# Substitutions in a nanobody against a DUF2442 domain-containing protein

The target was a DUF2442 domain-containing protein from Bacteroidota.

Target sequence: MSTSANKQFDAIDNIIFKEGLRIKAVDIHPELDLITIYLNTKAVLSQNISSYALLRGVEKPQLLQYELIGGGIGIHWPLLDEDLSLKGFLQDELRRVVKSDKAPIAA

Starting nanobody (VHH), numbered sequentially along the chain: EVQLVESGGGLVQPGGSLTLSCAASGFTFSNAIMAWYRQAPGKKRELVAFIVNDGMADYMDSVKGRFTISRDNAKNSVYLQMNSLRAEDTAVYYCAALSLDTMELSWGQGTLVTVSS

This is the structural model for those sequences.
């Protein structure tokens, strides 16, 4: 990151706001510890619900009461006052790399 | 079939420089975020830098100002210029591609960078 106050629009923001990547649908399966987002490119991105501290341990009916915000730039849970952003999902995918089965063995 | 082939790794003294290159094929290069990751012995793999199709880039804090990622869409290639190298930069460096069409992350085989006096 830049050492100055240059945080307002980074490379991931460009993909979302300039290129128009959006969440179109969400599936939440607490029994599988999975939240899955479906993108307007038809791609699918999944994360463990338990990896988000503020969603961990929340009862299924509350987890299912969500809404897409900003036309698909995020997910909001009104009853929890929590948001997860598409930007956050992309950052997590890049930083975790655990979803690729092609990752080399710890060389 | 996606192929990512890294080159440019080697042994370098602290304070030295290396340029890593990655040749990509088998996918639409312009529809991918290109990235470099590294994994030091006994450590988890970590994101070093990434670059989106129009050339905007981002870096992990510990390499900012020392490393520069770039891409040449005409040559389907991505580069990592590493300057002011330190012992803690020693790792296997992996080229990676995140397809925005599939959200699948593909990897190269890695190239070893050793920073040692």
């Amino acid at each position: 990151m830049s050492t100055s106050a240059n945080k307002q629009f980074d490379a991931i923001d460009n993909i979302i706001f300039k290129e128009g990547l959006r969440i179109k649908a969400v599936d939440i399966h607490p029994e599988l510890d999975l939240i899955t987002i479906y993108l307007n490119t038809k791609a699918v991105l999944s994360q463990n619900i338990s990896s988000y501290a503020l969603l961990r341990g929340v009862e299924k009916p509350q987890l299912l009461q969500y809404e897409l915000i900003g036309g698909g730039i995020g997910i909001h849970w009104p009853l929890l006052d929590e948001d997860l952003s598409l930007k956050g999902f992309l950052q997590d995918e890049l930083r975790r790399v655990v979803k690729s089965d092609k990752a080399p063995i710890a060389a | 079939e996606v192929q990512l082939v890294e080159s440019g790794g080697g042994l370098v003294q602290p304070g030295g420089s290396l340029t890593l290159s990655c040749a990509a094929s088998g996918f639409t290069f312009s529809n991918a975020i290109m990235a470099w990751y590294r994994q030091a012995p006994g450590k988890k793999r970590e994101l070093v830098a990434f670059i989106v199709n129009d050339g905007m880039a981002d870096y992990m804090d510990s390499v900012k100002g020392r490393f520069t990622i770039s891409r040449d869409n005409a040559k389907n290639s991505v580069y990592l210029q590493m300057n002011s190298l330190r012992a803690e930069d020693t790792a296997v460096y992996y080229c990676a591609a995140l397809s925005l069409d599939t959200m699948e992350l593909s990897w190269g085989q890695g190239t070893l960078v050793t920073v040692s006096s």

All structures and binding outcomes described here were predicted by computation, and none was measured in an assay.

1. For I33H, in the binder's CDR1, the prediction was that binding fell far below that of the starting design. I33 had packed against target I15 and L94, two nonpolar helix residues. The histidine candidate could not be placed on the target with confidence, so its contacts were unknown, but a rigid, polar ring was probably a poor match for these aliphatic partners. The starting design remained the running best.

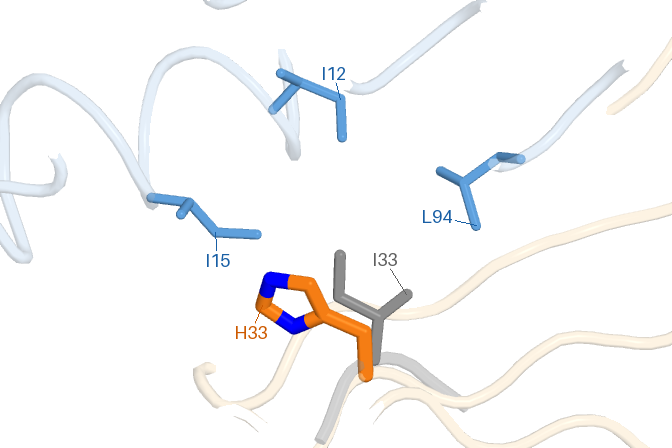
I33H overlaid on the earlier design's pose, with the old side chain in gray, the new one in orange and target I12, I15 and L94 in blue. Here and below, any dashes link polar atoms that lie close in one sampled model; a bond that most other predictions lack is treated as absent in the text.

2. Giving the binder D101I, in CDR3, resulted in a predicted loss of binding. The aspartate had only grazed target T41 and A43, and the candidate had no reliable binding geometry. Such marginal contacts did not explain the loss, although aspartate may have helped to shape the loop or suited a position open to water. D101 was retained.

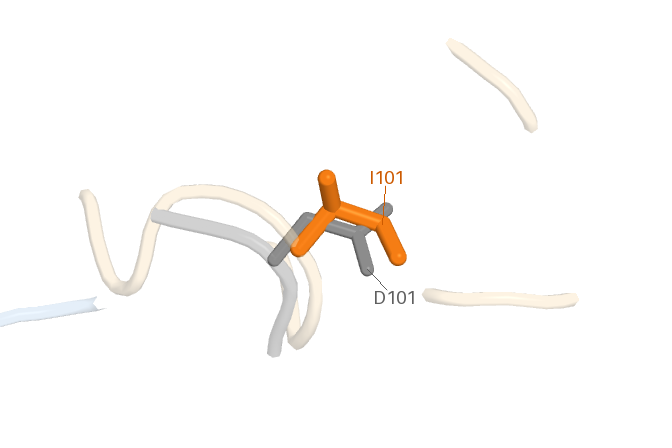
D101I overlaid on the earlier design's pose, with no target residue near enough to be drawn.

3. After L100F, in CDR3, the binder was expected to hold the target far more loosely than the running best did. L100 had played two roles: its side chain lay against target I15, and its backbone formed a hydrogen bond to target T41. No dependable complex emerged with phenylalanine. The ring was still hydrophobic, but its bulk may have displaced the loop and jeopardized both interactions at once. Leucine stayed.

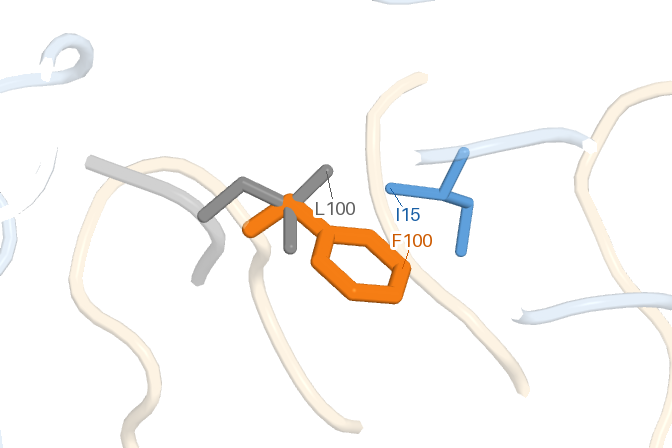
L100F beside target I15.

4. Introduced into the binder's CDR2, A57L gave a predicted affinity that was severely compromised. A57 had made only glancing contact with target A11, and the placement of the leucine candidate was uncertain. A light contact does not necessarily mean there is room to grow. The larger side chain may have crowded the target or disturbed its own loop, and it was not kept.

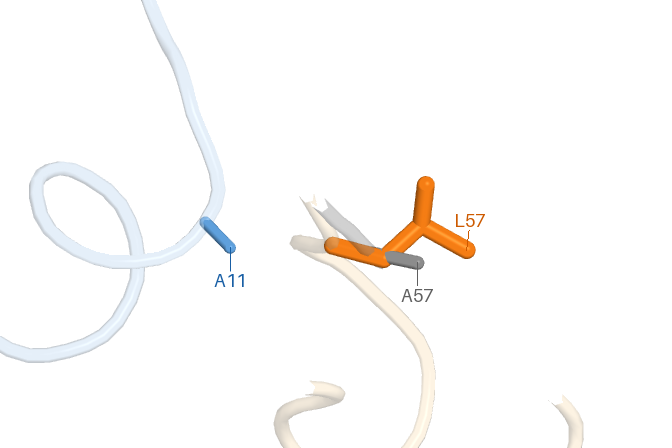
A57L overlaid on the earlier design's pose, near target A11.

5. The computed call for V52T, in CDR2, was that binding went down. V52 had rested on target A11 and I15, which lay about one turn apart on a helix. Threonine has nearly the shape of valine but carries a hydroxyl in place of one methyl group. Although the new contacts could not be assigned, the comparison suggested that this patch valued nonpolar character as well as shape. V52 was retained.

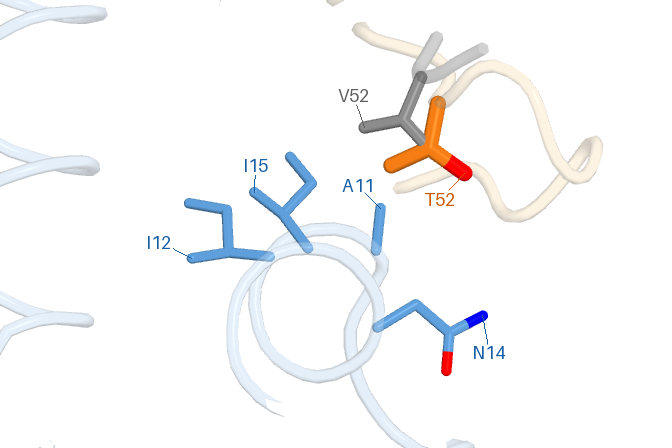
V52T with target A11, I12, N14 and I15.

6. When the binder took on M103F, in CDR3, the modelled result was a loss of binding. M103 had reached target L39 and A43, both in strands, and L90, in a helix. The phenylalanine candidate yielded no trustworthy pose. Methionine is long and flexible, and it plausibly fitted among these residues in a way that a flat, rigid ring could not. The running best was unchanged.

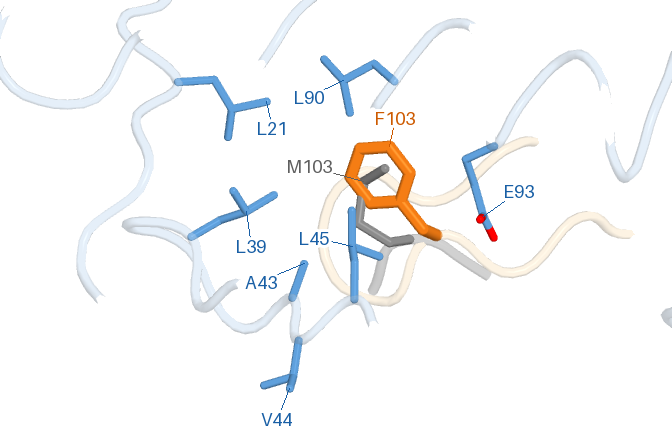
M103F among target L21, L39, A43, V44, L45, L90 and E93.

7. With I33W in CDR1, the binder's predicted grip on the target was far looser than that of the running best. Isoleucine had fitted against target I15 and L94, whereas the tryptophan candidate could not be positioned reliably. Histidine and tryptophan differ considerably in polarity, so the heavy cost of both pointed to limited room for a ring at this site. The substitution was dropped.

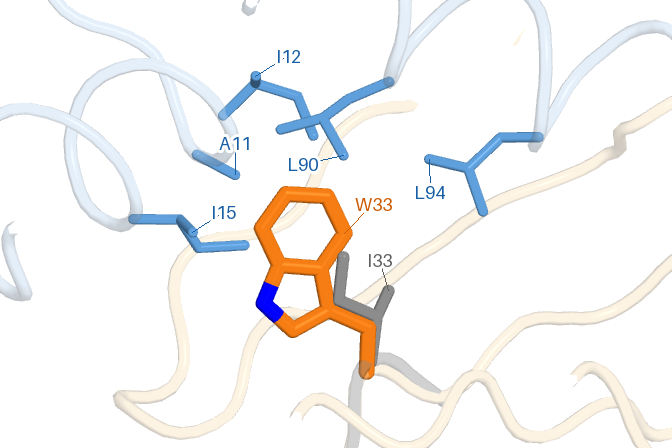
I33W overlaid on the earlier design's pose, with target A11, I12, I15, L90 and L94.

8. Placed in the binder's CDR3, M103T reduced the computed affinity. Methionine had spanned target L39, A43 and L90, and no convincing arrangement was found for its replacement. Threonine is shorter, more polar and branched close to the backbone, so it probably could not reach across the same hydrophobic surface. The starting design was still the running best.

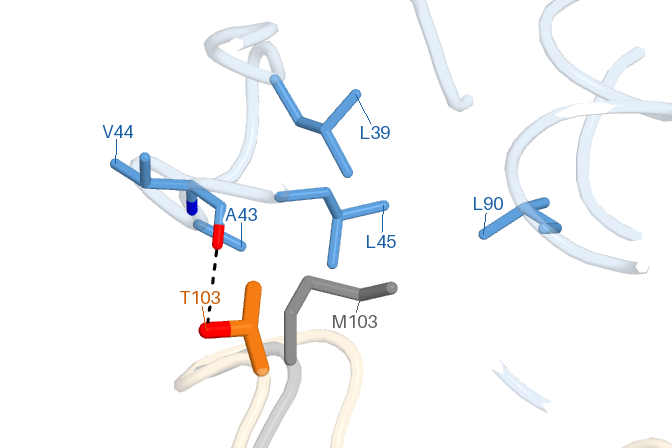
M103T with target L39, A43, V44, L45 and L90.

9. For N31R, in CDR1, the prediction was that binding went up. N31 had made no consistent contact with the target, while the longer arginine just reached target E19 and T41. Elsewhere, binder R45 gained packing against target V98 and binder V52 against target N14, while binder I33 and L47 both lost contact with target L94. Attraction between the positive arginine and the negative glutamate was a plausible source of the gain, though the contact was light and the other changes may have contributed. N31R was carried forward in the new running best.

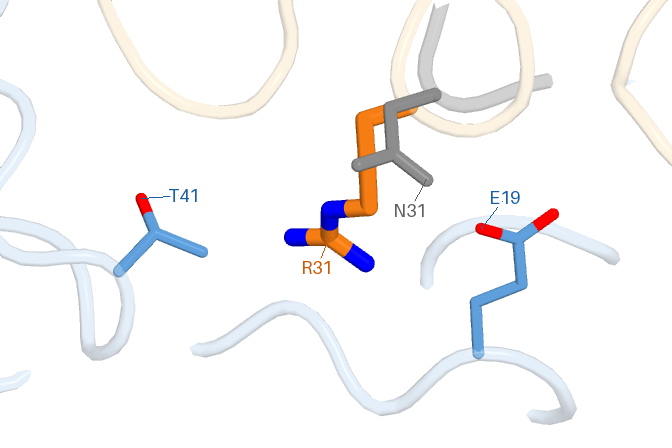
N31R with target E19 and T41.

10. Giving the binder V52G, in CDR2, resulted in a large predicted loss of binding. In the running best, V52 lay against target A11, N14 and I15. The glycine candidate had no well-defined position on the target. Removing the side chain presumably left this helix face uncovered and may also have made the loop more flexible, which would raise the cost of ordering it in a complex. Valine stayed.

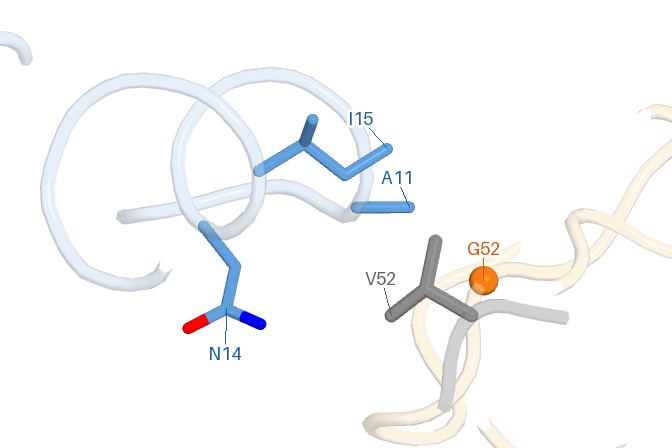
V52G with target A11, N14 and I15.

11. After I33V, in CDR1, the binder was expected to hold the target more tightly than the running best did. Valine, one carbon smaller than isoleucine, preserved the contact with target I15, and binder L100 gained packing against target E19. Together with the histidine and tryptophan results, this suggested a confined site where a compact aliphatic residue let neighboring side chains settle against the target. The running best now carried N31R and I33V.

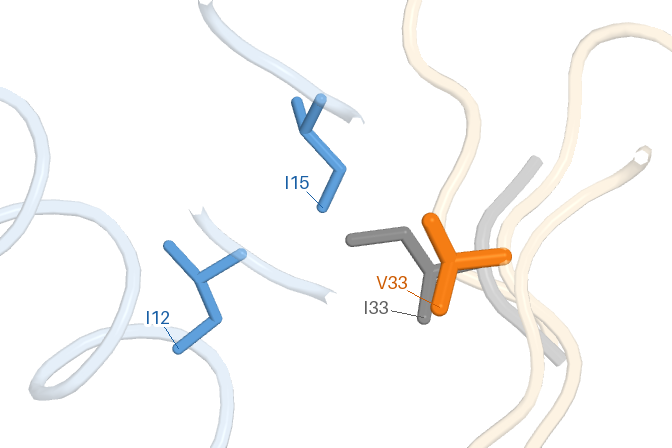
I33V with target I12 and I15.

12. Introduced into CDR2, M56A compromised the binder's predicted affinity. M56 had stretched across target F9, D10 and A11, where a loop met a helix, but alanine reached only A11. The binder also shifted on the target, and its L100 lost the contact with target E19. The long side chain appeared both to supply packing and to steady the binder's orientation. M56 was retained.

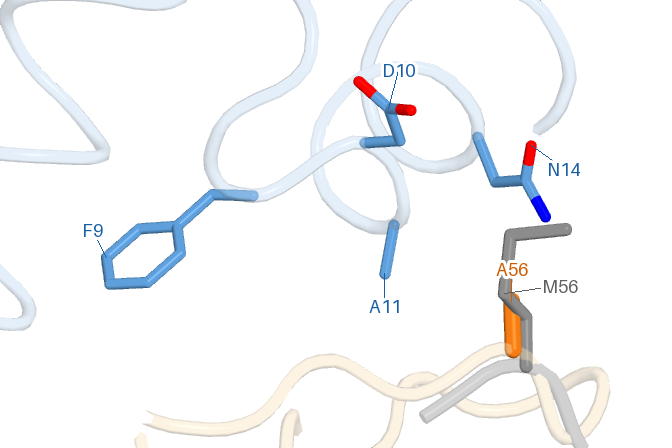
M56A with target F9, D10, A11 and N14.

13. The computed call for L105F, in CDR3, was that binding rose. L105 had lacked any persistent contact with the target, whereas phenylalanine packed against the target's helix residues E93 and L94. No other contacts were gained or lost. The broad ring probably bridged a gap that leucine had left, covering the target leucine and perhaps the nonpolar stem of the glutamate. L105F joined N31R and I33V in the running best.

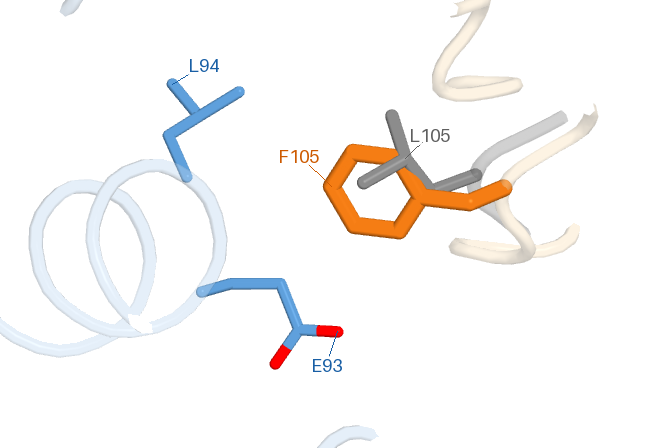
L105F with target E93 and L94.

14. When the binder took on V52A, in CDR2, the modelled result was a large loss of binding. Of valine's target partners, A11, N14 and I15, alanine kept only I15. The effect spread to CDR3, where binder L100 lost both its packing against target I15 and its backbone hydrogen bond to target T41. A new hydrogen bond from binder N53 to target E19 evidently did not compensate. Valine's bulk seemed to help seat more than its own loop, and it was kept.

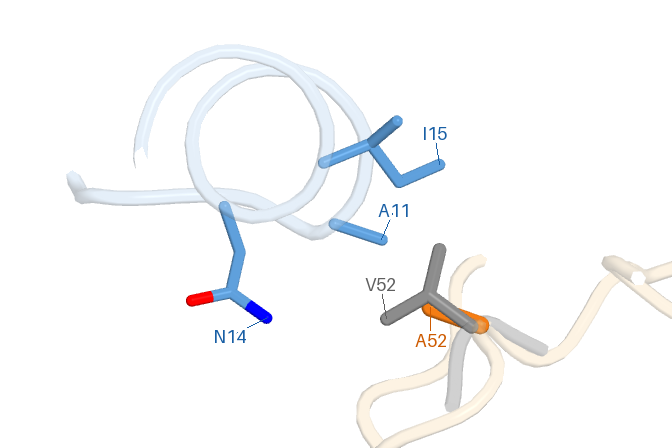
V52A with target A11, N14 and I15.

15. With M56A in CDR2, this time alongside F105, the binder was predicted to hold the target more loosely than the running best did. Alanine again touched target A11 but gave up F9 and D10, and the binder again moved from its earlier position. The repeated result suggested that added packing in CDR3 could not stand in for methionine's reach in CDR2. The running best was unchanged.

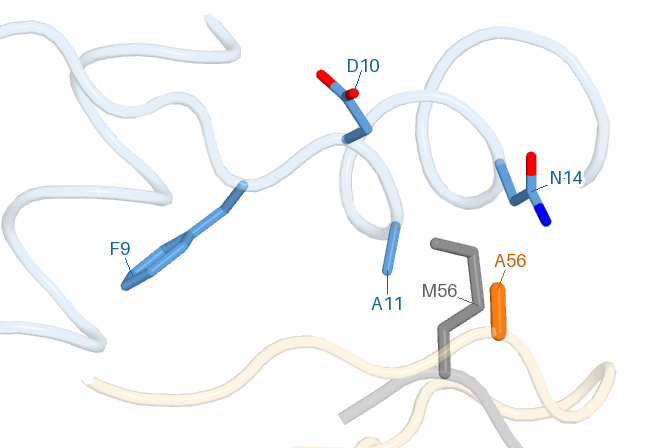
M56A beside target F9, D10, A11 and N14.

16. Placed in the binder's CDR3, M103V sharply reduced the computed affinity. In the running best, methionine lay against the target's strand residues L39, A43 and L45. The valine candidate's binding mode was unresolved. Since valine and phenylalanine were both nonpolar and both unfavorable, the site seemed to need a long, flexible chain in particular. The contacts did not explain why valine cost more than threonine, which had been tried in a different background. M103 stayed.

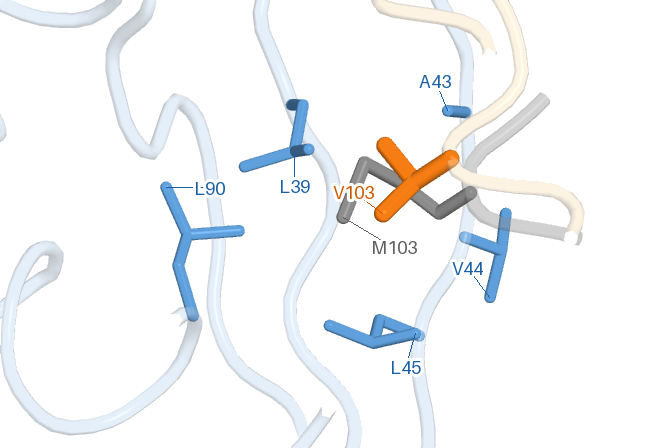
M103V with target L39, A43, V44, L45 and L90.

17. For V52S, in CDR2, the prediction was that binding went down. Serine kept the contact with target I15 and formed a hydrogen bond to target N14, but no longer packed against target A11. As with alanine, binder N53 gained a hydrogen bond to target E19, while binder L100 lost its interactions with target I15 and T41. The hydroxyl's bond may have made this loss milder than those with alanine and glycine, yet it apparently could not replace valine's packing. V52 was retained.

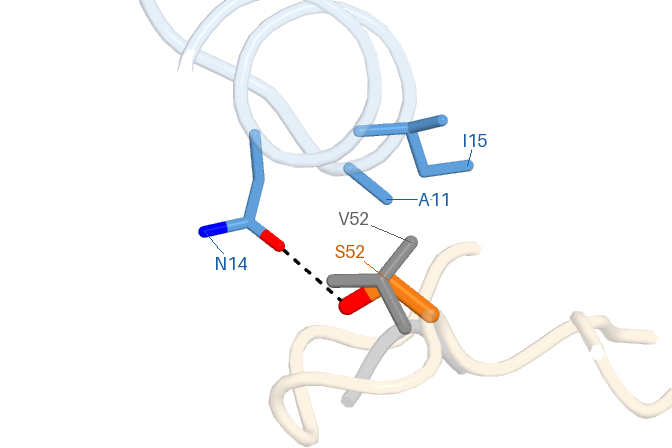
V52S with target A11, N14 and I15.

18. Giving the binder R31N, which restored the starting residue in CDR1, resulted in a large predicted loss of binding. In the running best, R31 formed a salt bridge with target E19. The shorter, neutral asparagine made no lasting contact, and binder L100 also lost its packing against that glutamate. The reversal cost more than N31R had originally gained, perhaps because a light contact had since developed into a full charge pair. R31 was kept.

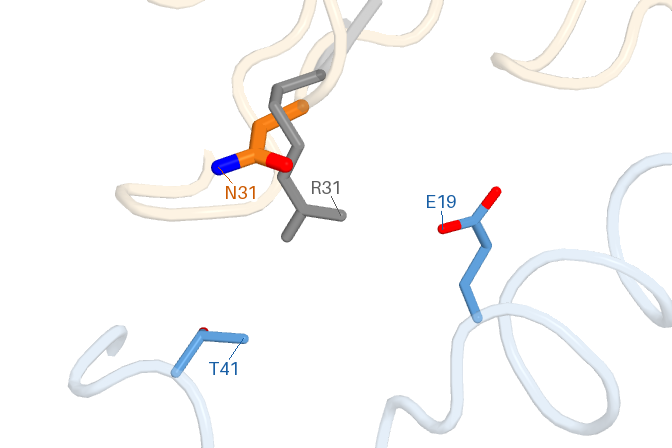
R31N with target E19 and T41.

The best design overall was candidate 13, which carried N31R, I33V and L105F. It was predicted to bind far better than the starting design, although confidence in its modelled interface was only moderate.

Final sequence: EVQLVESGGGLVQPGGSLTLSCAASGFTFSRAVMAWYRQAPGKKRELVAFIVNDGMADYMDSVKGRFTISRDNAKNSVYLQMNSLRAEDTAVYYCAALSLDTMEFSWGQGTLVTVSS

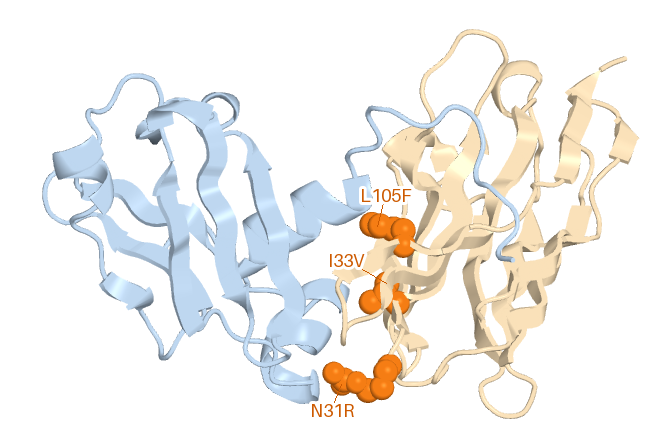
The whole final complex, with the target in pale blue, the binder in pale orange and the side chains that differ from the start as orange spheres.

Against this target, the predictions favored closely sized aliphatic side chains on the helix bearing A11, N14 and I15. Binder V33, V52 and L100 all converged on target I15, with the backbone of L100 also bonded to target T41, and the long M56 extended the binder's coverage to target F9 and D10. Complementary charges bordered this patch. Arginine at binder position 31, paired with target E19, was supported by substitutions in both directions. Binder D54 paired with target K18 and formed a hydrogen bond to N14, although it was never varied.

On the target's strand residues L39, A43 and L45, the predictions favored a long, flexible, nonpolar methionine at binder position 103. Beside target E93 and L94, they favored an aromatic ring at binder position 105. Binder Y37, L47, F50 and L98 also gathered around target L94, and binder D58 formed a salt bridge with target R95, but the roles of these residues rested on the modelled structure alone.

The predictions disfavored rings at binder positions 33, 100 and 103, smaller or more polar residues at 52, and shortened side chains at 31, 56 and 103. They also disfavored the bulky hydrophobic replacements tried for the binder's lightly contacting A57 and D101. Added size was favored only where a side chain had lacked steady contact and its replacement could reach a chemically suitable partner.